Client: A lysine juts from a strand of my target, a PaaI family thioesterase from Salibacter, and my antibody Fv is modelled against it.

The target is: MKQDHLKKLENLYYAAPINEALNPTISISEKRTTIEQFIGQSQCHAGNFAHGSVIFKLLDDAAYFAAATSQTEFFLVTASYDIKFKNPAPVGRYKAIGELIDSSGRMLTAESKVIDENEQVIAKGKGLFIPTKQPLSDLAGYSS

The starting Fv is: VH: EVQLVESGGGLVKPGGSLKLSCTASGFTFSKFAMSWVRQTPEKRLEWVAFISVNGDRKYYPDTVKGRFTISRDNAENTLYLQMSSLKSEDTAIYYCARHKLWALDYWGLGTTLTVSS VL: DIQMTQSPSSLSASLGGRVTITCKASQDIANFIAWYQHKPGKGPRLLIHYQDSLEPGIPSRFSGSGSGRDYSFSISNLEPEDVATYYCLQSLLGRSFGAGTKLELK

Folding the sequences together gives this model.
């Protein structure tokens, strides 16, 4: 159940069309998700740093999948995310670490941060996630 | 070619102070975070200090926090480690090392600190 | 703090042979592991970063593998120049080295 679920979540992440061109690496363990990814020039805004939406996607994905480790039956969606941008992100490689904080209520709370090769925090925040009625088993990417 | 050359090691009594230097060449020093790593007489490697590219972030393990200060002079391509309140446990070969791709990709030859009465 | 348990502490193997060194992390390190070769009088040499990525100029007889908490490093077709001490390093949270493995030929 638990290890099979985590592997299926990784496969679900890789199956998502938005991730195909990004060549990310995801590692999911109980209550924690780590994503490693290159951010290239095509993901930068006119000021030549990574667009805030690119950084937010990393934050959201890491927190989302950390929360998803506790939900074996239903697909989650992001209800909200409170983000703080700390430093600009030039072209380079980044890691995102998400941690599940609370799963006892109707909503799940998870935190995440994005860190560069120099251990600078690029951004961090807290997300709220809710289960939908869609079974995970109905998702083609949620497979072994 | 990337070169890192440490200097300033020597024999110091317990409680003393010493400043190590590391001169970098063959790369744009100001674009890379740097660390000091030491090898103990038991051949263990221990990370002891980190400094960001512009020097605004510095990190230390608890074993040296408050006693060691890492700094850099990007105009002179030089990394420093100021050590104070030295203990016998600080006896080691001290290496400077460059951060790249989640690893320490280039290291110097090291400089030896001996702390002994 | 992430602890890295490296084994074995020493190895003896024949020329042309194969050896495997393991590192087990105290928690999932998500492939944030590097492997180093260290010879007396020199600085450590980076061989592999991010689990299995071979550094430029390092022969393909060196390899890395693993996931989660469990990682392995192998040398095939052993040569005399491979006599050294080998270390793993985790870089997910802070920096922690394994205790090292001394490799000898015979």
């Amino acid at each position: 159940m638990k290890q099979d679920h985590l592997k299926k979540l990784e496969n679900l992440y890789y199956a998502a069309p938005i991730n195909e061109a990004l060549n990310p690496t995801i590692s999911i363990s109980e209550k924690r998700t780590t994503i490693e990814q290159f951010i290239g020039q095509s993901q930068c805004h006119a000021g030549n740093f990574a667009h805030g939406s690119v950084i937010f996607k990393l934050l959201d994905d890491a927190a989302y999948f950390a929360a998803a480790t506790s939900q074996t039956e239903f697909f989650l969606v992001t209800a909200s995310y409170d983000i703080k941008f700390k430093n600009p992100a030039p072209v380079g490689r980044y890691k995102a670490i998400g941690e599940l904080i609370d799963s006892s209520g109707r909503m799940l709370t998870a935190e995440s941060k994005v860190i560069d090769e120099n251990e600078q925090v690029i951004a961090k925040g807290k997300g709220l996630f809710i289960p939908t009625k869609q079974p995970l088993s109905d998702l083609a990417g949620y497979s072994s | 070619e990337v070169q890192l050359v440490e200097s300033g090691g020597g024999l110091v009594k317990p409680g003393g102070s010493l400043k190590l230097s590391c001169t970098a060449s063959g790369f744009t020093f100001s674009k890379f975070a740097m660390s000091w790593v030491r090898q103990t007489p038991e051949k263990r490697l221990e990370w002891v200090a980190f400094i960001s590219v512009n020097g605004d972030r510095k990190y230390y393990p608890d074993t040296v926090k408050g006693r060691f200060t890492i700094s850099r002079d990007n105009a002179e391509n030089t990394l420093y480690l100021q050590m104070s309140s030295l203990k016998s446990e600080d006896t080691a070969i001290y290496y400077c090392a460059r951060h790249k791709l989640w690893a320490l990709d280039y290291w110097g030859l090291g400089t030896t600190l001996t702390v002994s009465s | 703090d992430i602890q890295m348990t490296q084994s074995p502490s020493s190895l003896s193997a024949s020329l042309g042979g194969r050896v495997t060194i393991t590192c087990k992390a105290s928690q999932d390190i998500a492939n944030f592991i590097a492997w180093y070769q260290h010879k007396p009088g020199k600085g450590p040499r980076l061989l592999i970063h991010y689990q299995d990525s071979l550094e430029p100029g390092i022969p393909s007889r060196f390899s890395g593998s693993g996931s989660g908490r469990d990682y392995s490093f192998s040398i095939s077709n052993l040569e005399p120049e491979d006599v050294a001490t080998y270390y793993c390093l985790q870089s997910l949270l802070g920096r922690s080295f394994g205790a090292g493995t001394k490799l000898e030929l015979k």

Consultant: That is K95, which donates hydrogen bonds to the backbone of LC S91 and LC L92. HC and LC mark the antibody's heavy and light chains, each numbered sequentially; unprefixed residues are the target's. The HC meets the loop from D116 to Q120. Every structure here is modelled, and every binding outcome is a prediction from it, not a measurement.

Client: In the first round, how's binding affected by LC F32G with LC Y50E?

Consultant: Very negatively, by prediction. LC F32 lies against T34, E36 and K95, and LC Y50 against E36. The variant has no reliable pose, but removing both rings and putting an acid near E36 plausibly hurts.

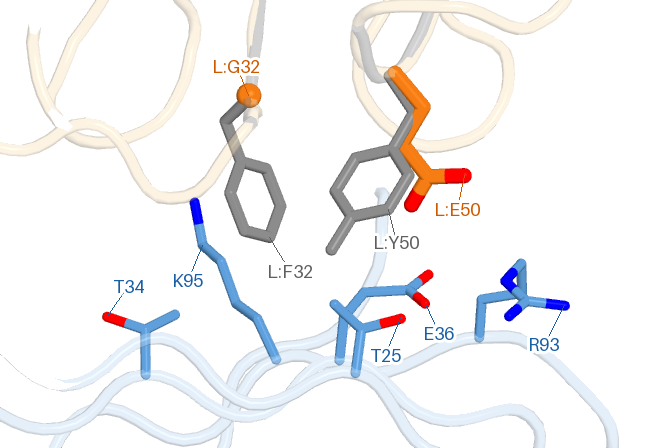
LC F32G and LC Y50E overlaid on the earlier pose near T34, E36 and K95, with old side chains gray, new ones orange and target residues blue. Only one of the repeated predictions is pictured each time, with dashes for its possible hydrogen bonds; a bond that most other predictions lack is treated as absent in the text.

Client: Tell me whether HC F32Y with LC L92A affects binding.

Consultant: It seems to: predicted binding weakens sharply. Originally HC F32 grazes N118, and LC L92 bonds to K95 through its backbone, as alanine also could. With the new placement uncertain, contacts don't explain the loss.

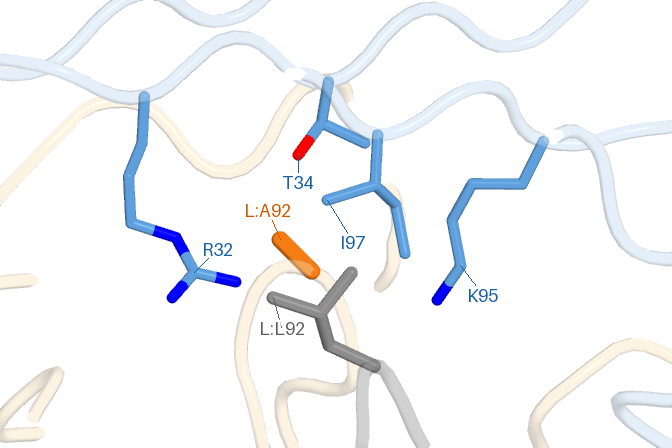
LC L92A near R32, T34, K95 and I97.

Client: What consequence do HC F50W and LC A30L have?

Consultant: Predicted binding becomes stronger, making this the best design so far. LC A30 touches T34, whereas the longer leucine covers T25, I26 and S27. The tryptophan only brushes E119, where phenylalanine was snug. The pose shifts: HC A33 leaves N118, HC H99 meets E119, and HC R57 nears the similarly charged K124. Broader strand coverage may help, though neither mutation is isolated.

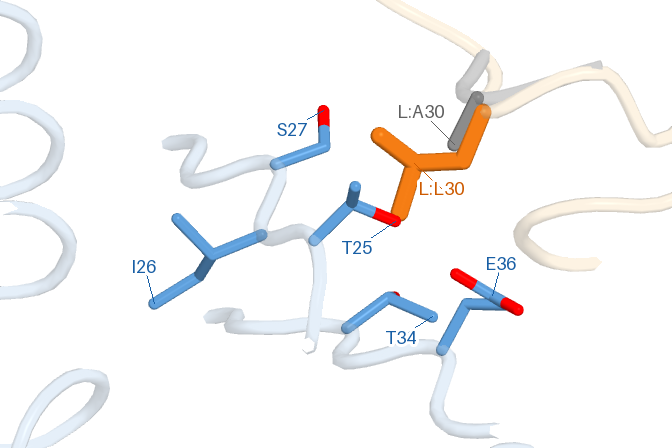
LC A30L near T25, I26 and S27, with the old binder overlaid on the new pose.

Client: From there, how's binding affected by LC Y50W with LC S91G?

Consultant: Very negatively, the prediction says. LC Y50 now rests on R93 and hydrogen-bonds to it, while the LC S91 backbone holds K95. No dependable pose emerges; tryptophan may fit poorly, or glycine may loosen its loop.

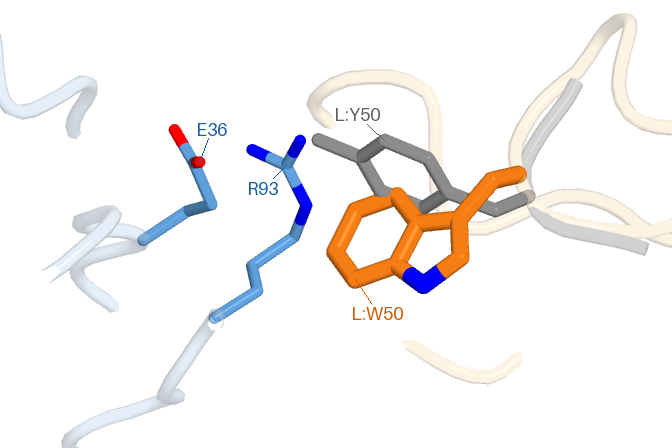
LC Y50W overlaid on the earlier pose near E36 and R93.

Client: Does LC Y50R with LC L92M affect binding?

Consultant: It seems to: modelled binding weakens greatly. The tyrosine engages R93, and the leucine T34 and K95. The variant can't be placed with confidence, so repulsion between the new arginine and R93 is only a guess.

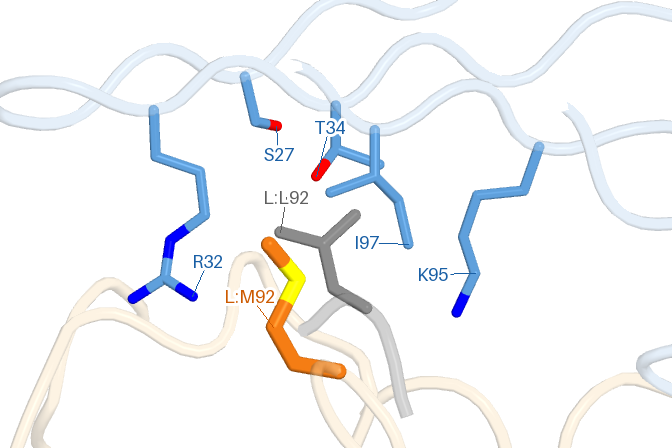
LC L92M near S27, T34 and K95.

Client: What follows from LC L30P with LC F32Y?

Consultant: Binding is predicted to become much weaker. The leucine covers T25 through S27, and the phenylalanine E36 and K95. Proline might distort the loop, or the hydroxyl might crowd its neighbours, but no trustworthy pose settles it.

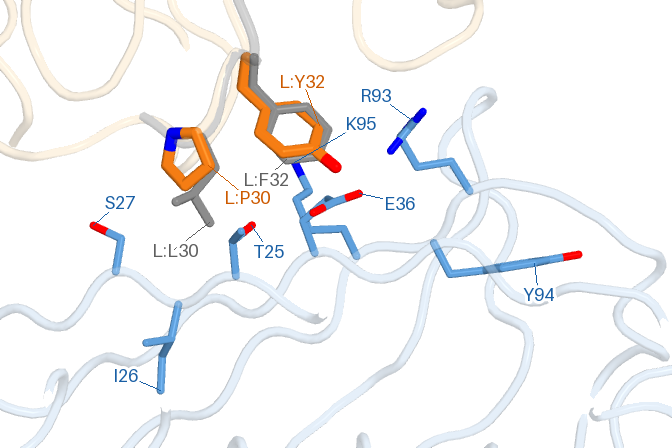
LC L30P and LC F32Y overlaid on the earlier pose near T25, S27, E36 and K95.

Client: How's binding affected by HC R57E, HC L101K and HC W102F?

Consultant: Positively, by prediction, and all three carry forward. HC R57 faces the positive K113 and K124; glutamate forms salt bridges with them instead. HC K101 and HC F102 preserve the backbone hydrogen bonds to E117. The smaller ring gives up K95 and I115 but stays against R93, Y94, D116 and E117. Charge reversal is an appealing explanation, though the mutations share the credit.

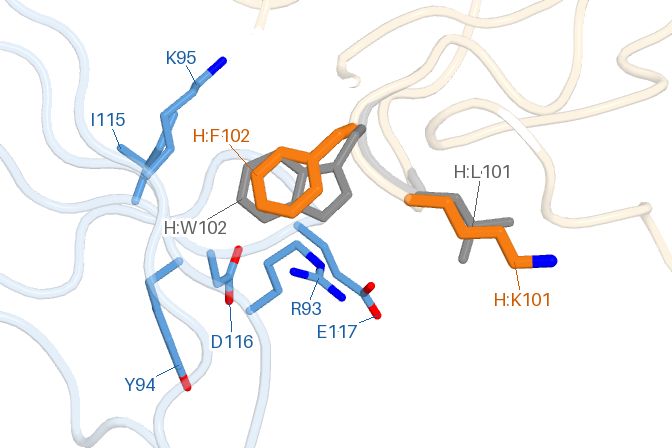
HC W102F and HC L101K near R93, Y94, D116 and E117.

Client: Tell me whether LC F32N with LC S91G affects that design.

Consultant: It seems to: computed binding falls steeply. Asparagine replaces ring packing on E36 and K95 with hydrogen bonds. Glycine retains its backbone bond to K95, but LC L92 loses its own. Polar contacts, which compete with water, may be poor substitutes for the ring.

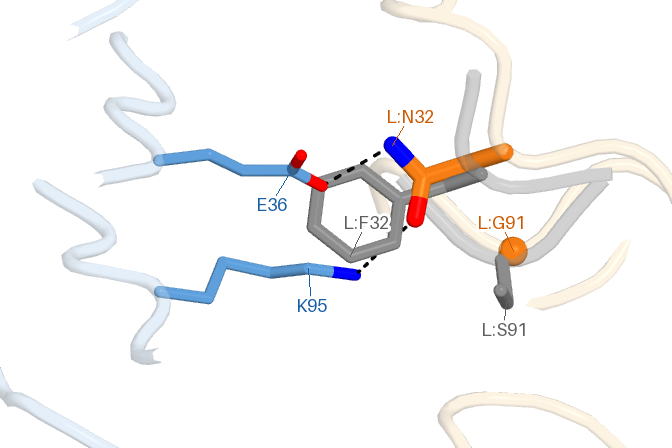
LC F32N and LC S91G beside E36 and K95.

Client: What consequence do HC F32L, LC Y50H and LC L93Y have?

Consultant: Essentially none; predicted binding is about the same, so they aren't kept. HC L32 still touches N118, and histidine reproduces tyrosine's packing and hydrogen bond with R93. LC Y93 stays on R32 and I97 and adds a hydrogen bond to E99, without evident net benefit.

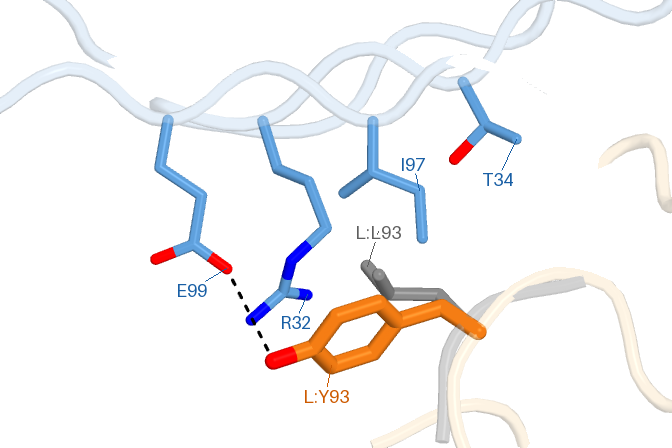
LC L93Y near R32, I97 and E99.

Client: How's binding affected by HC F102L with LC L93P?

Consultant: Very negatively in the model. HC L102 keeps E117 but loses the ring's contacts with R93, Y94 and D116. Proline still touches R32 and I97, though it may strain its loop. HC F32 and HC A33 also lose their hold on N118 and E119.

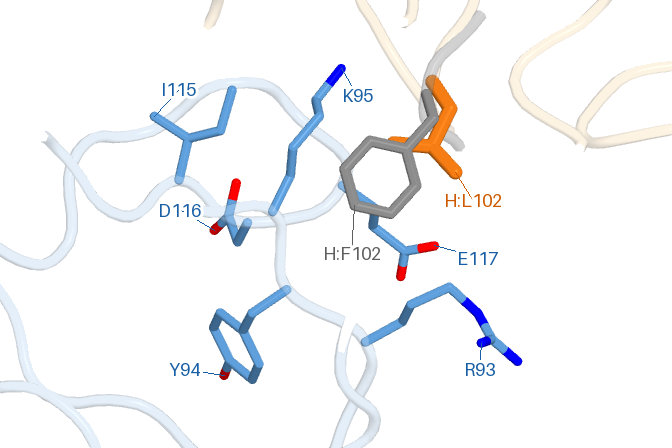
HC F102L near R93, Y94, D116 and E117.

Client: Do HC H99S, HC F102Y and LC R95Y affect binding?

Consultant: They seem to: predicted binding weakens drastically. The pose moves, and none of the new residues holds a stable contact. Gone are the histidine's packing and the arginine's salt bridge at E119, and the ring's seat between R93 and E117. Any of these losses could contribute.

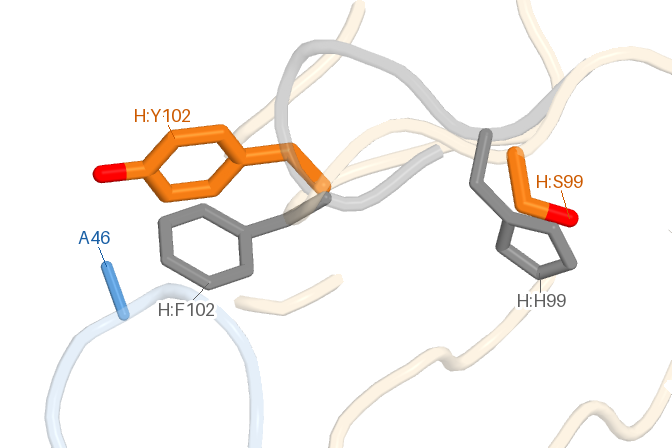
HC F102Y and HC H99S with target A46, the old binder overlaid on the new pose.

Client: What comes of HC F102M, LC Y50G and LC R95S?

Consultant: Expected binding becomes far weaker. Methionine touches K95 and E117 but misses R93, Y94 and D116. Glycine abandons R93, and serine forfeits the E119 salt bridge. A new bridge from HC D56 to K86 apparently can't compensate.

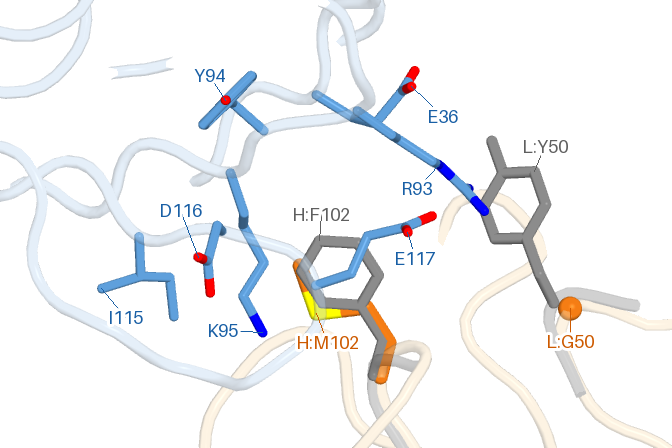
HC F102M and LC Y50G near R93, K95 and E117.

Client: How's binding affected by HC W50F with LC S91D?

Consultant: Positively, as predicted, and both join the best design so far. Aspartate keeps serine's backbone bond to K95 and adds a salt bridge, which may outweigh its closeness to the negative E119. The restored phenylalanine rests on E119 without the hydrogen bond tryptophan makes by this stage. HC F102 also gains K95 and LC L30 gains E36, so the cause isn't isolated.

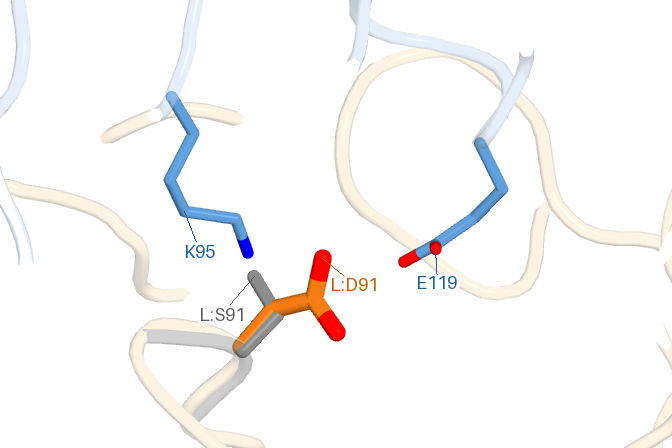
LC S91D near K95 and E119.

Client: Tell me whether LC L30V with LC Y50L affects binding.

Consultant: It seems to: modelled binding drops a long way. The shorter valine reaches only T25, losing I26, S27 and E36. LC L50 merely skims R93, with no hydroxyl to bond to it, and the LC D91 salt bridge disappears.

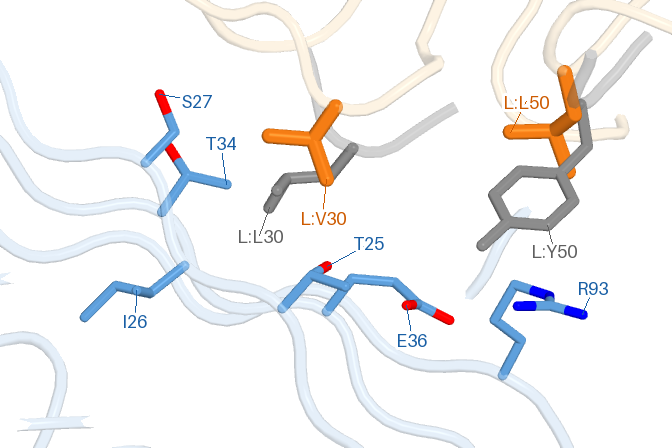
LC L30V and LC Y50L near T25, S27, E36 and R93.

Client: What consequence do HC V53I, LC D28N and LC L30T have?

Consultant: Predicted binding becomes much weaker. Isoleucine settles against Q120, which valine hardly reaches, and asparagine preserves the backbone bond to S27. Threonine keeps only T25 from leucine's patch, suggesting again that reach matters there.

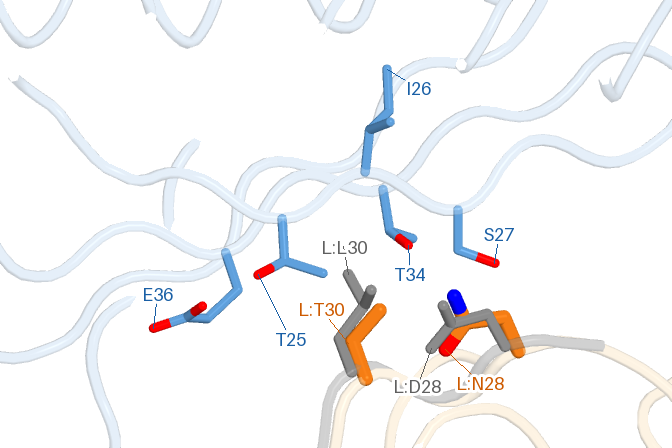
LC L30T and LC D28N near T25, I26 and S27.

Client: How's binding affected by LC Q27N with LC D91E?

Consultant: Negatively, though the predicted loss is more moderate. Asparagine still hydrogen-bonds to S27. Glutamate keeps the backbone bond to K95 and stays near E119 but loses the salt bridge, perhaps because it is too long. LC L30 also slips off E36.

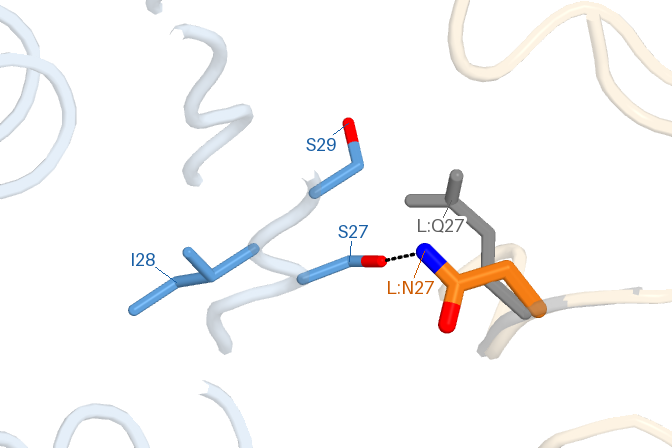
LC Q27N near S27, I28 and S29.

Client: Which design is best overall?

Consultant: The one from round thirteen, carrying HC R57E, HC L101K, HC W102F, LC A30L and LC S91D. Its interface is confidently modelled, and its predicted binding is far better than the start's.

Its sequence is: VH: EVQLVESGGGLVKPGGSLKLSCTASGFTFSKFAMSWVRQTPEKRLEWVAFISVNGDEKYYPDTVKGRFTISRDNAENTLYLQMSSLKSEDTAIYYCARHKKFALDYWGLGTTLTVSS VL: DIQMTQSPSSLSASLGGRVTITCKASQDILNFIAWYQHKPGKGPRLLIHYQDSLEPGIPSRFSGSGSGRDYSFSISNLEPEDVATYYCLQDLLGRSFGAGTKLELK

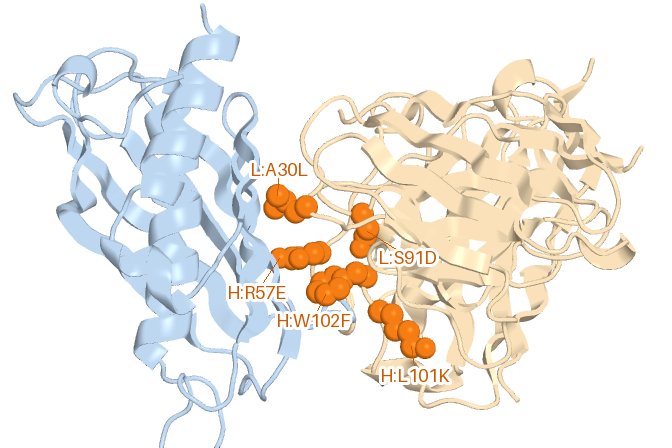
The final complex, with the target pale blue, the binder pale orange and side chains that differ from the start as orange spheres.

Client: So what does this target want from a binder?

Consultant: The mutations come in groups, so individual preferences are inferences. The predictions favor complementary charges: aspartate at LC 91 for K95, glutamate at HC 57 for K113, and arginine at LC 95 for E119. Backbone hydrogen bonds tie HC 101 and HC 102 to E117, and LC 91 and LC 92 to K95.

For packing, they favor leucine at LC 30 across T25 to S27, phenylalanine at LC 32 against E36 and K95, and phenylalanine at HC 102 between R93 and E117. LC 50 suits a modest ring that can hydrogen-bond to R93, tyrosine or perhaps histidine. They disfavor designs that strip out those rings, add hydroxyls to those phenylalanines, shorten LC 30, lengthen the acid at LC 91, or put glycine or proline at the LC contact positions tried.